# Nanobody edits against the chaperone NapD

The starting design was a 122-residue nanobody (VHH) modelled against the chaperone NapD from Pseudomonadota.

Target sequence: MSRYNVCGVLVHARGEKAAGVAELLREMPGTEVHSVTDDGRLVVTVEDTEEQLAIDTISKLADVAGVISTSLVYHEFDDGESGENDESTGAVTAH

Starting design: QVQLQESGGGLVQAGGSLRLSCAASGNIFNFFATGWYRQAPGKEREFVAGINFAGRTNYADSVKGRFTISRDNAKNTVYLQMNSLKPEDTAVYYCAVSRRGYVDSEEDVAYWGQGTQVTVSS

A model of the two together, with the target as the first chain:
Amino acid sequence: MSRYNVCGVLVHARGEKAAGVAELLREMPGTEVHSVTDDGRLVVTVEDTEEQLAIDTISKLADVAGVISTSLVYHEFDDGESGENDESTGAVTAH
Amino acid sequence: QVQLQESGGGLVQAGGSLRLSCAASGNIFNFFATGWYRQAPGKEREFVAGINFAGRTNYADSVKGRFTISRDNAKNTVYLQMNSLKPEDTAVYYCAVSRRGYVDSEEDVAYWGQGTQVTVSS
Repeated sequence: MSRYNVCGVLVHARGEKAAGVAELLREMPGTEVHSVTDDGRLVVTVEDTEEQLAIDTISKLADVAGVISTSLVYHEFDDGESGENDESTGAVTAH
Repeated sequence: QVQLQESGGGLVQAGGSLRLSCAASGNIFNFFATGWYRQAPGKEREFVAGINFAGRTNYADSVKGRFTISRDNAKNTVYLQMNSLKPEDTAVYYCAVSRRGYVDSEEDVAYWGQGTQVTVSS
């Protein structure tokens, strides 16, 4: 059984709003918040669920109250058990 | 759900040019690969051009040097500039966005546009 997609996303919010943003993000399908910094950076993963693809969830991240910007940290696909072909994913892009 | 809207198709004489556009309903092109595919009547759909999350492009051999894919992230839009058009380029052109950051397979396409007809007359 294959998982279709997991994306690492860096979310920028105002520092004083970061905790509230984290709570809102955790309510989104397939979304986990792994760290929150004092200056408002949140490291988040978004994955496909049976109800909603990660692409649809990510398309809505900028609409979450308190989010200034989002950017990709990495992109992992379900075949990721093969270490030999693992180089083509995870590049950081401009927000 | 993400929606894709194509525009720019039409009738053009051989040797002419067209520019196709694909606008997305959200900020996704920086995260996911996008591409153009085409399907002529009675043929299988084929890859034309792709642009990955980092902005790197690749092309089918049949269109190299004539077609250019590009992206405007501020407008959430991907373009296909088609120059030196030939009758064999006649097809319905589809915009597609992959659930992955690069183009590997049609199987990974999350969403297709509805298609725009390109007809190249001799």

Numbering runs sequentially along each chain, not by an antibody scheme. In CDR1, the binder's I28, F31 and F32 covered a largely hydrophobic target patch, including helix residues I55 and I58 and strand residues C7, V9 and L72. CDR2 reached the target's L72 through F53. CDR3 lay along the target's N5, H75 and F77 and ended in Y111, which hydrogen-bonded to the target's D56.

All structures and binding outcomes here were computed, not measured. Each trial edited the baseline, the best binder up to that point.

## 1. N30K, R100Y, D104S

With N30K, R100Y and D104S together, predicted binding improved, and all three entered the baseline. K30 hydrogen-bonded to the target's T70 backbone, where asparagine had only grazed L72. Y100 kept arginine's contact with the target's F77, added N5 and D79, and hydrogen-bonded to R3. S104 newly brushed the target's D79. The pose also shifted, and no single edit could be credited.

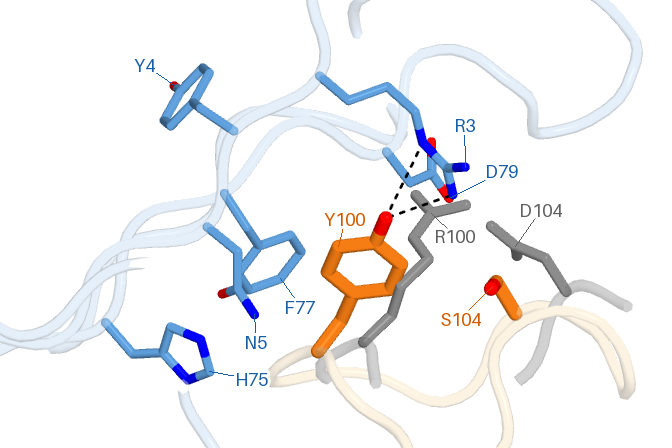
R100Y and D104S near target R3, N5, F77 and D79, with old side chains gray, new ones orange and target residues blue. Only one of the repeated predictions is pictured each time, with dashes for its possible hydrogen bonds; the text follows the consensus of the predictions, so the two can differ.

## 2. K30E, F31W, Y100W

In the K30E, F31W, Y100W variant, predicted recognition was poorer, and the baseline stood. No reliable pose emerged. The edits reversed a charge beside the target's T70 and enlarged two interface rings, but their effects could not be separated.

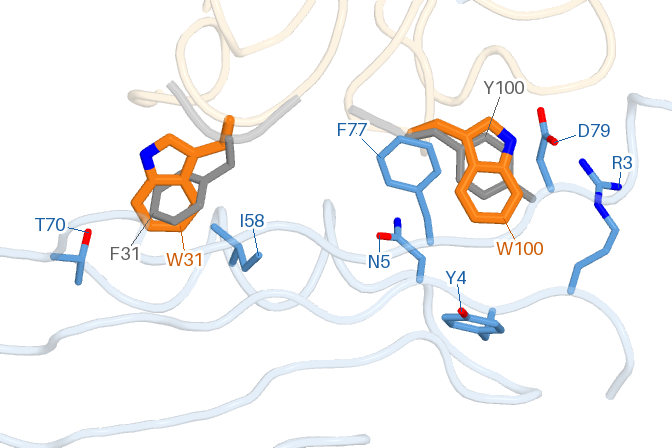
F31W and Y100W with target R3, N5, I58, T70 and F77.

## 3. N27I

For N27I, the prediction was greatly reduced binding, so it was dropped. The CDR1 asparagine had only skimmed the target's I58 and T70, and the variant could not be placed with confidence. Such light contacts did not explain the loss; asparagine may have supported the loop's shape.

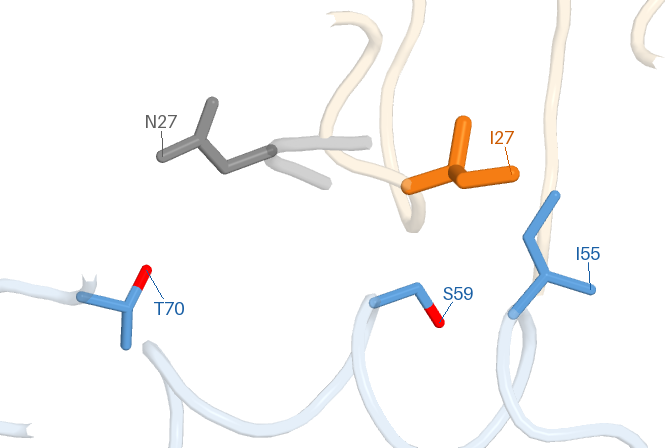
N27I laid onto the earlier pose, with target I55, S59 and T70.

## 4. F31W

Relative to the baseline, F31W alone weakened the predicted association and was discarded. Phenylalanine had nestled against the target's V9, I58, S71 and L72. Tryptophan gave no dependable pose, perhaps because its larger ring did not fit there.

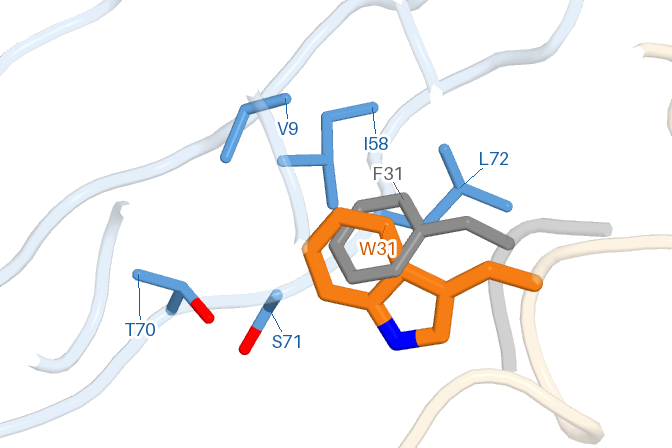
F31W with target V9, I58, T70, S71 and L72.

## 5. R99T

With R99T, predicted binding deteriorated, and arginine stayed. This CDR3 residue had touched the target's L53 and made a backbone hydrogen bond to N5, although it sat near the like-charged R3. The variant's pose was uncertain. A short, branched threonine plausibly lacked the necessary reach.

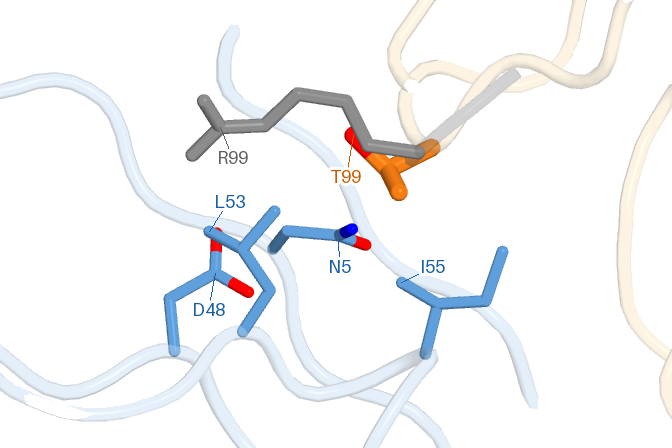
R99T with target N5, D48, L53 and I55.

## 6. F53V

In the F53V variant, predicted recognition was better, making it the baseline. Valine kept the contact with the target's L72 but gave up H75. Elsewhere, the binder's D108 lost both a salt bridge with the target's R3 and an unfavorable approach to D79. These mixed changes did not clearly explain the gain.

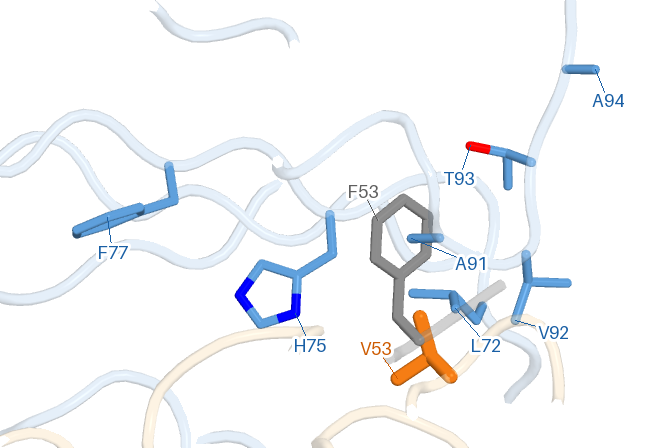
F53V with target L72, H75, F77 and V92.

## 7. F32H

For F32H, the prediction was sharply reduced binding, and phenylalanine was retained. Its ring had rested against the target's C7, I55, I58 and H75. Histidine left the pose unresolved, probably because a smaller, polar ring suited this greasy patch poorly.

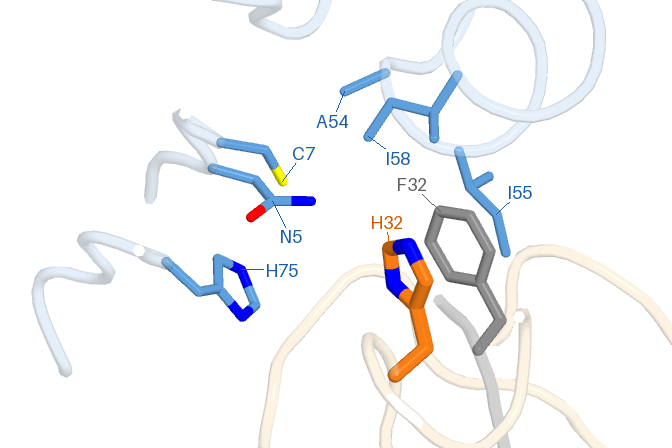
F32H with target C7, I55, I58 and H75.

## 8. A54I

Relative to the baseline, A54I in the binder's CDR2 strengthened the predicted association and was carried forward. Neither alanine nor isoleucine held a steady target contact. The pose shifted and the binder's F31 reached the target's C7, so the benefit may have been indirect.

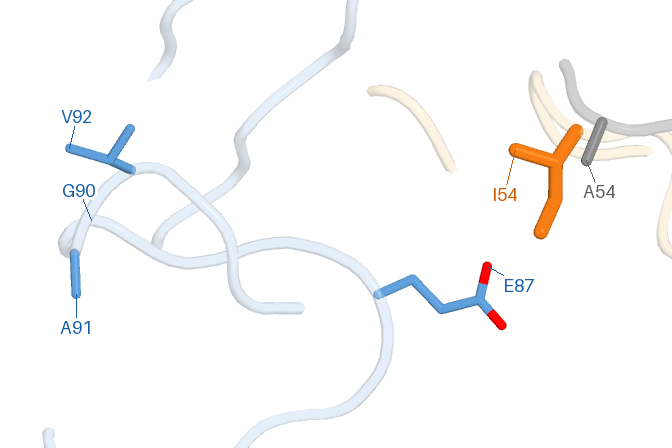
A54I with target E87, G90, A91 and V92.

## 9. D108T

With D108T, predicted binding was about unchanged, and the baseline stood. The CDR3 aspartate's salt bridge with the target's R3, present again in this baseline, gave way to a faint touch on D79. Gains elsewhere, including a hydrogen bond from the binder's K30 to the target's T70, may have compensated.

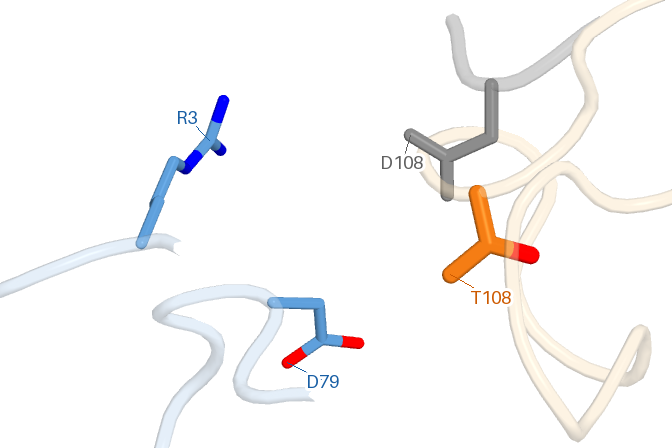
D108T with target R3 and D79.

## 10. D108W

In the D108W variant, predicted recognition was poorer, so aspartate remained. Tryptophan lost the salt bridge with the target's R3 and found no lasting contact. Since threonine had been tolerated, bulk seemed a likelier cause than the missing charge alone.

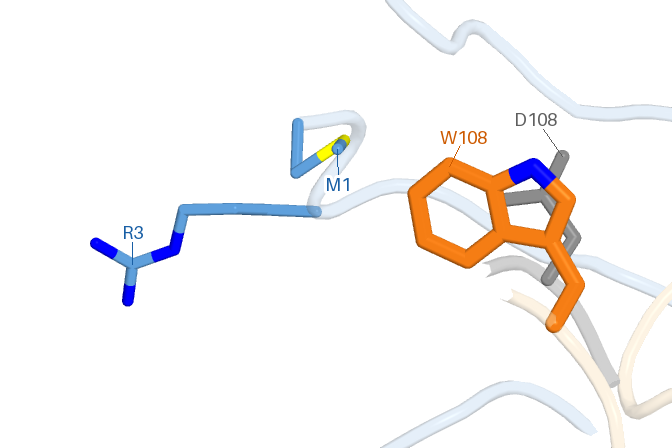
D108W with target M1 and R3.

## 11. R99S

For R99S, the prediction was much weaker binding, and it was set aside. Serine preserved the backbone hydrogen bond to the target's N5 but lost the salt bridge arginine now made with D48. The binder's F31 and G101 also lost hydrogen bonds to the target's H75. As with threonine, a short, neutral side chain appeared inadequate.

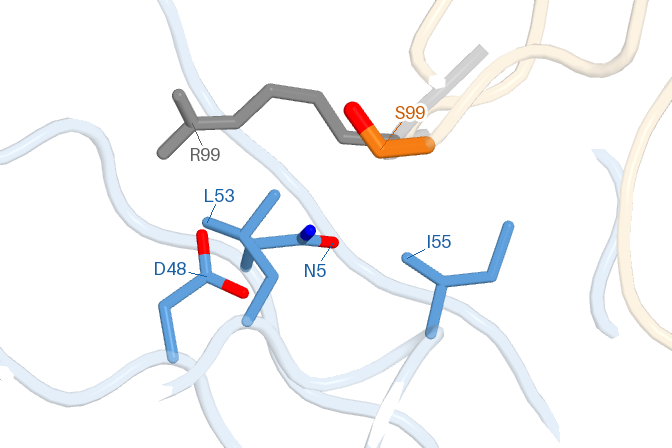
R99S with target N5, D48, L53 and I55.

## 12. F31T, F32L, Y111R

Relative to the baseline, F31T, F32L and Y111R together greatly weakened the predicted association, and none was kept. No trustworthy pose was found. The edits removed three aromatic rings from the target's hydrophobic patch around I55 and I58, and any of them could have mattered.

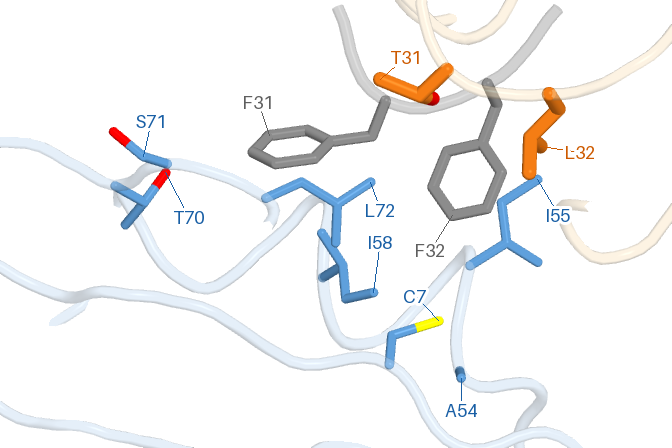
F31T and F32L with target C7, I55, I58 and L72.

## 13. G101D

With G101D, predicted binding deteriorated, and glycine stayed. Aspartate still touched the target's H75, but glycine's backbone hydrogen bond to it disappeared and the pose moved. This stretch of CDR3 may have needed glycine's compactness or flexibility.

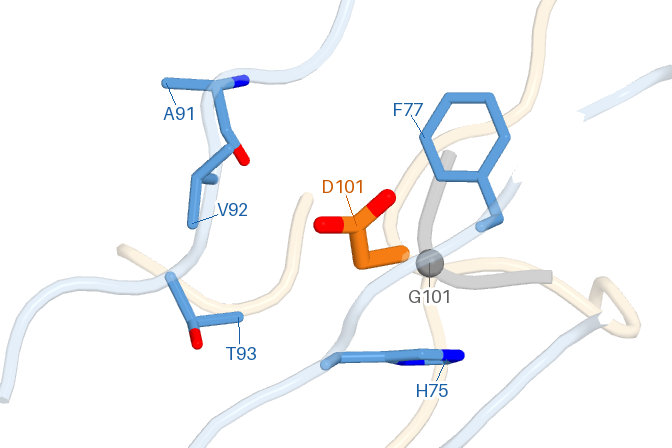
G101D with target H75, F77 and V92.

## 14. I54M, R99T, Y111F

In the I54M, R99T, Y111F variant, predicted recognition was far poorer, leaving the baseline in place. Its pose was unreliable. I54 had made no steady contact, but the other edits removed groups that bonded to the target's D48 and D56. R99T had already fared worse alone, so the effects of I54M and Y111F remained unknown.

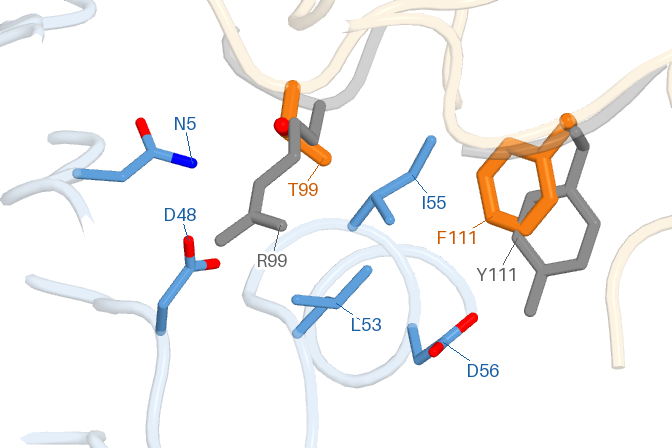
R99T and Y111F laid onto the earlier pose, with target N5, D48, I55 and D56.

## 15. Y100F

For Y100F, the prediction was greatly enhanced binding, and it became the baseline. Tyrosine had by now touched only the target's N5, whereas phenylalanine lay against both R3 and N5. The binder's G101 exchanged its hydrogen bond to the target's H75 for a backbone pairing with E76, and the binder's N52 bonded to the target's F77 backbone. Removing an unpaired hydroxyl may have let the loops settle closer.

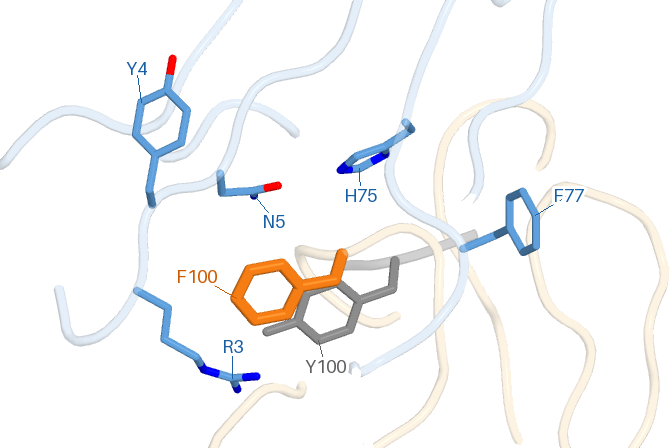
Y100F with target R3, N5, H75 and F77.

## 16. F32L

Relative to the baseline, F32L severely weakened the predicted association and was not adopted. Phenylalanine had covered the target's I55, I58 and H75, and leucine yielded no convincing pose. Together with the histidine result, this suggested a need for a full-sized, nonpolar ring.

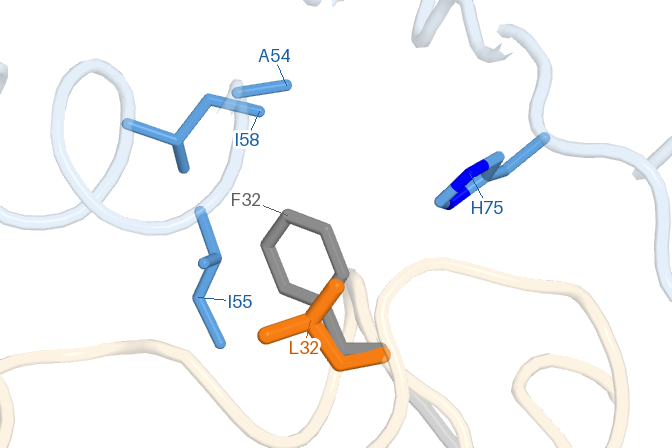
F32L laid onto the earlier pose, with target I55, I58 and H75.

## 17. I54D

With I54D, predicted binding deteriorated steeply, so isoleucine stayed. In this baseline it leaned on the target's F77, whereas aspartate made no stable contact. The binder's N52 and V53 lost F77 too. A charged group was probably a poor neighbor for that ring.

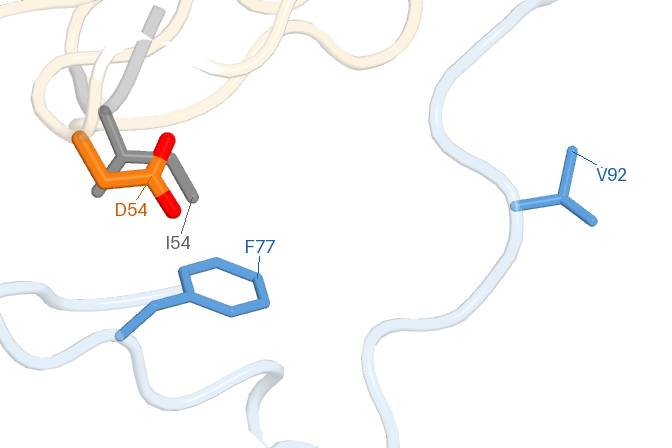
I54D with target F77 and V92.

## The best design and what the target wants

The best design came from trial 15 and carried N30K, F53V, A54I, R100F and D104S. Its predicted binding was far better than the start's, with a confidently modelled interface.

Final design: QVQLQESGGGLVQAGGSLRLSCAASGNIFKFFATGWYRQAPGKEREFVAGINVIGRTNYADSVKGRFTISRDNAKNTVYLQMNSLKPEDTAVYYCAVSRFGYVSSEEDVAYWGQGTQVTVSS

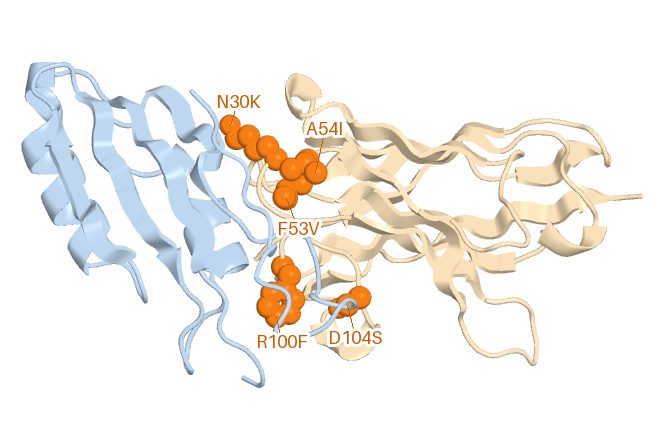
The final complex, with the target pale blue, the binder pale orange and side chains that differ from the start as orange spheres.

The predictions favored phenylalanines at binder positions 31 and 32, covering the target's hydrophobic patch around I55, I58 and L72. In CDR2, they favored valine at 53 and isoleucine at 54, both finally against the target's F77. In CDR3, they favored arginine at 99 reaching the target's D48, phenylalanine at 100 beside R3 and N5, and glycine at 101 pairing with E76. The binder's K30 and Y111 hydrogen-bonded to the target's T70 and D56, though neither was tested alone.

The predictions disfavored tryptophan at binder positions 31 and 108, histidine or leucine at 32, short side chains at 99, aspartate at 54 or 101, and isoleucine in place of N27. Position 108 tolerated a small polar substitute for its aspartate.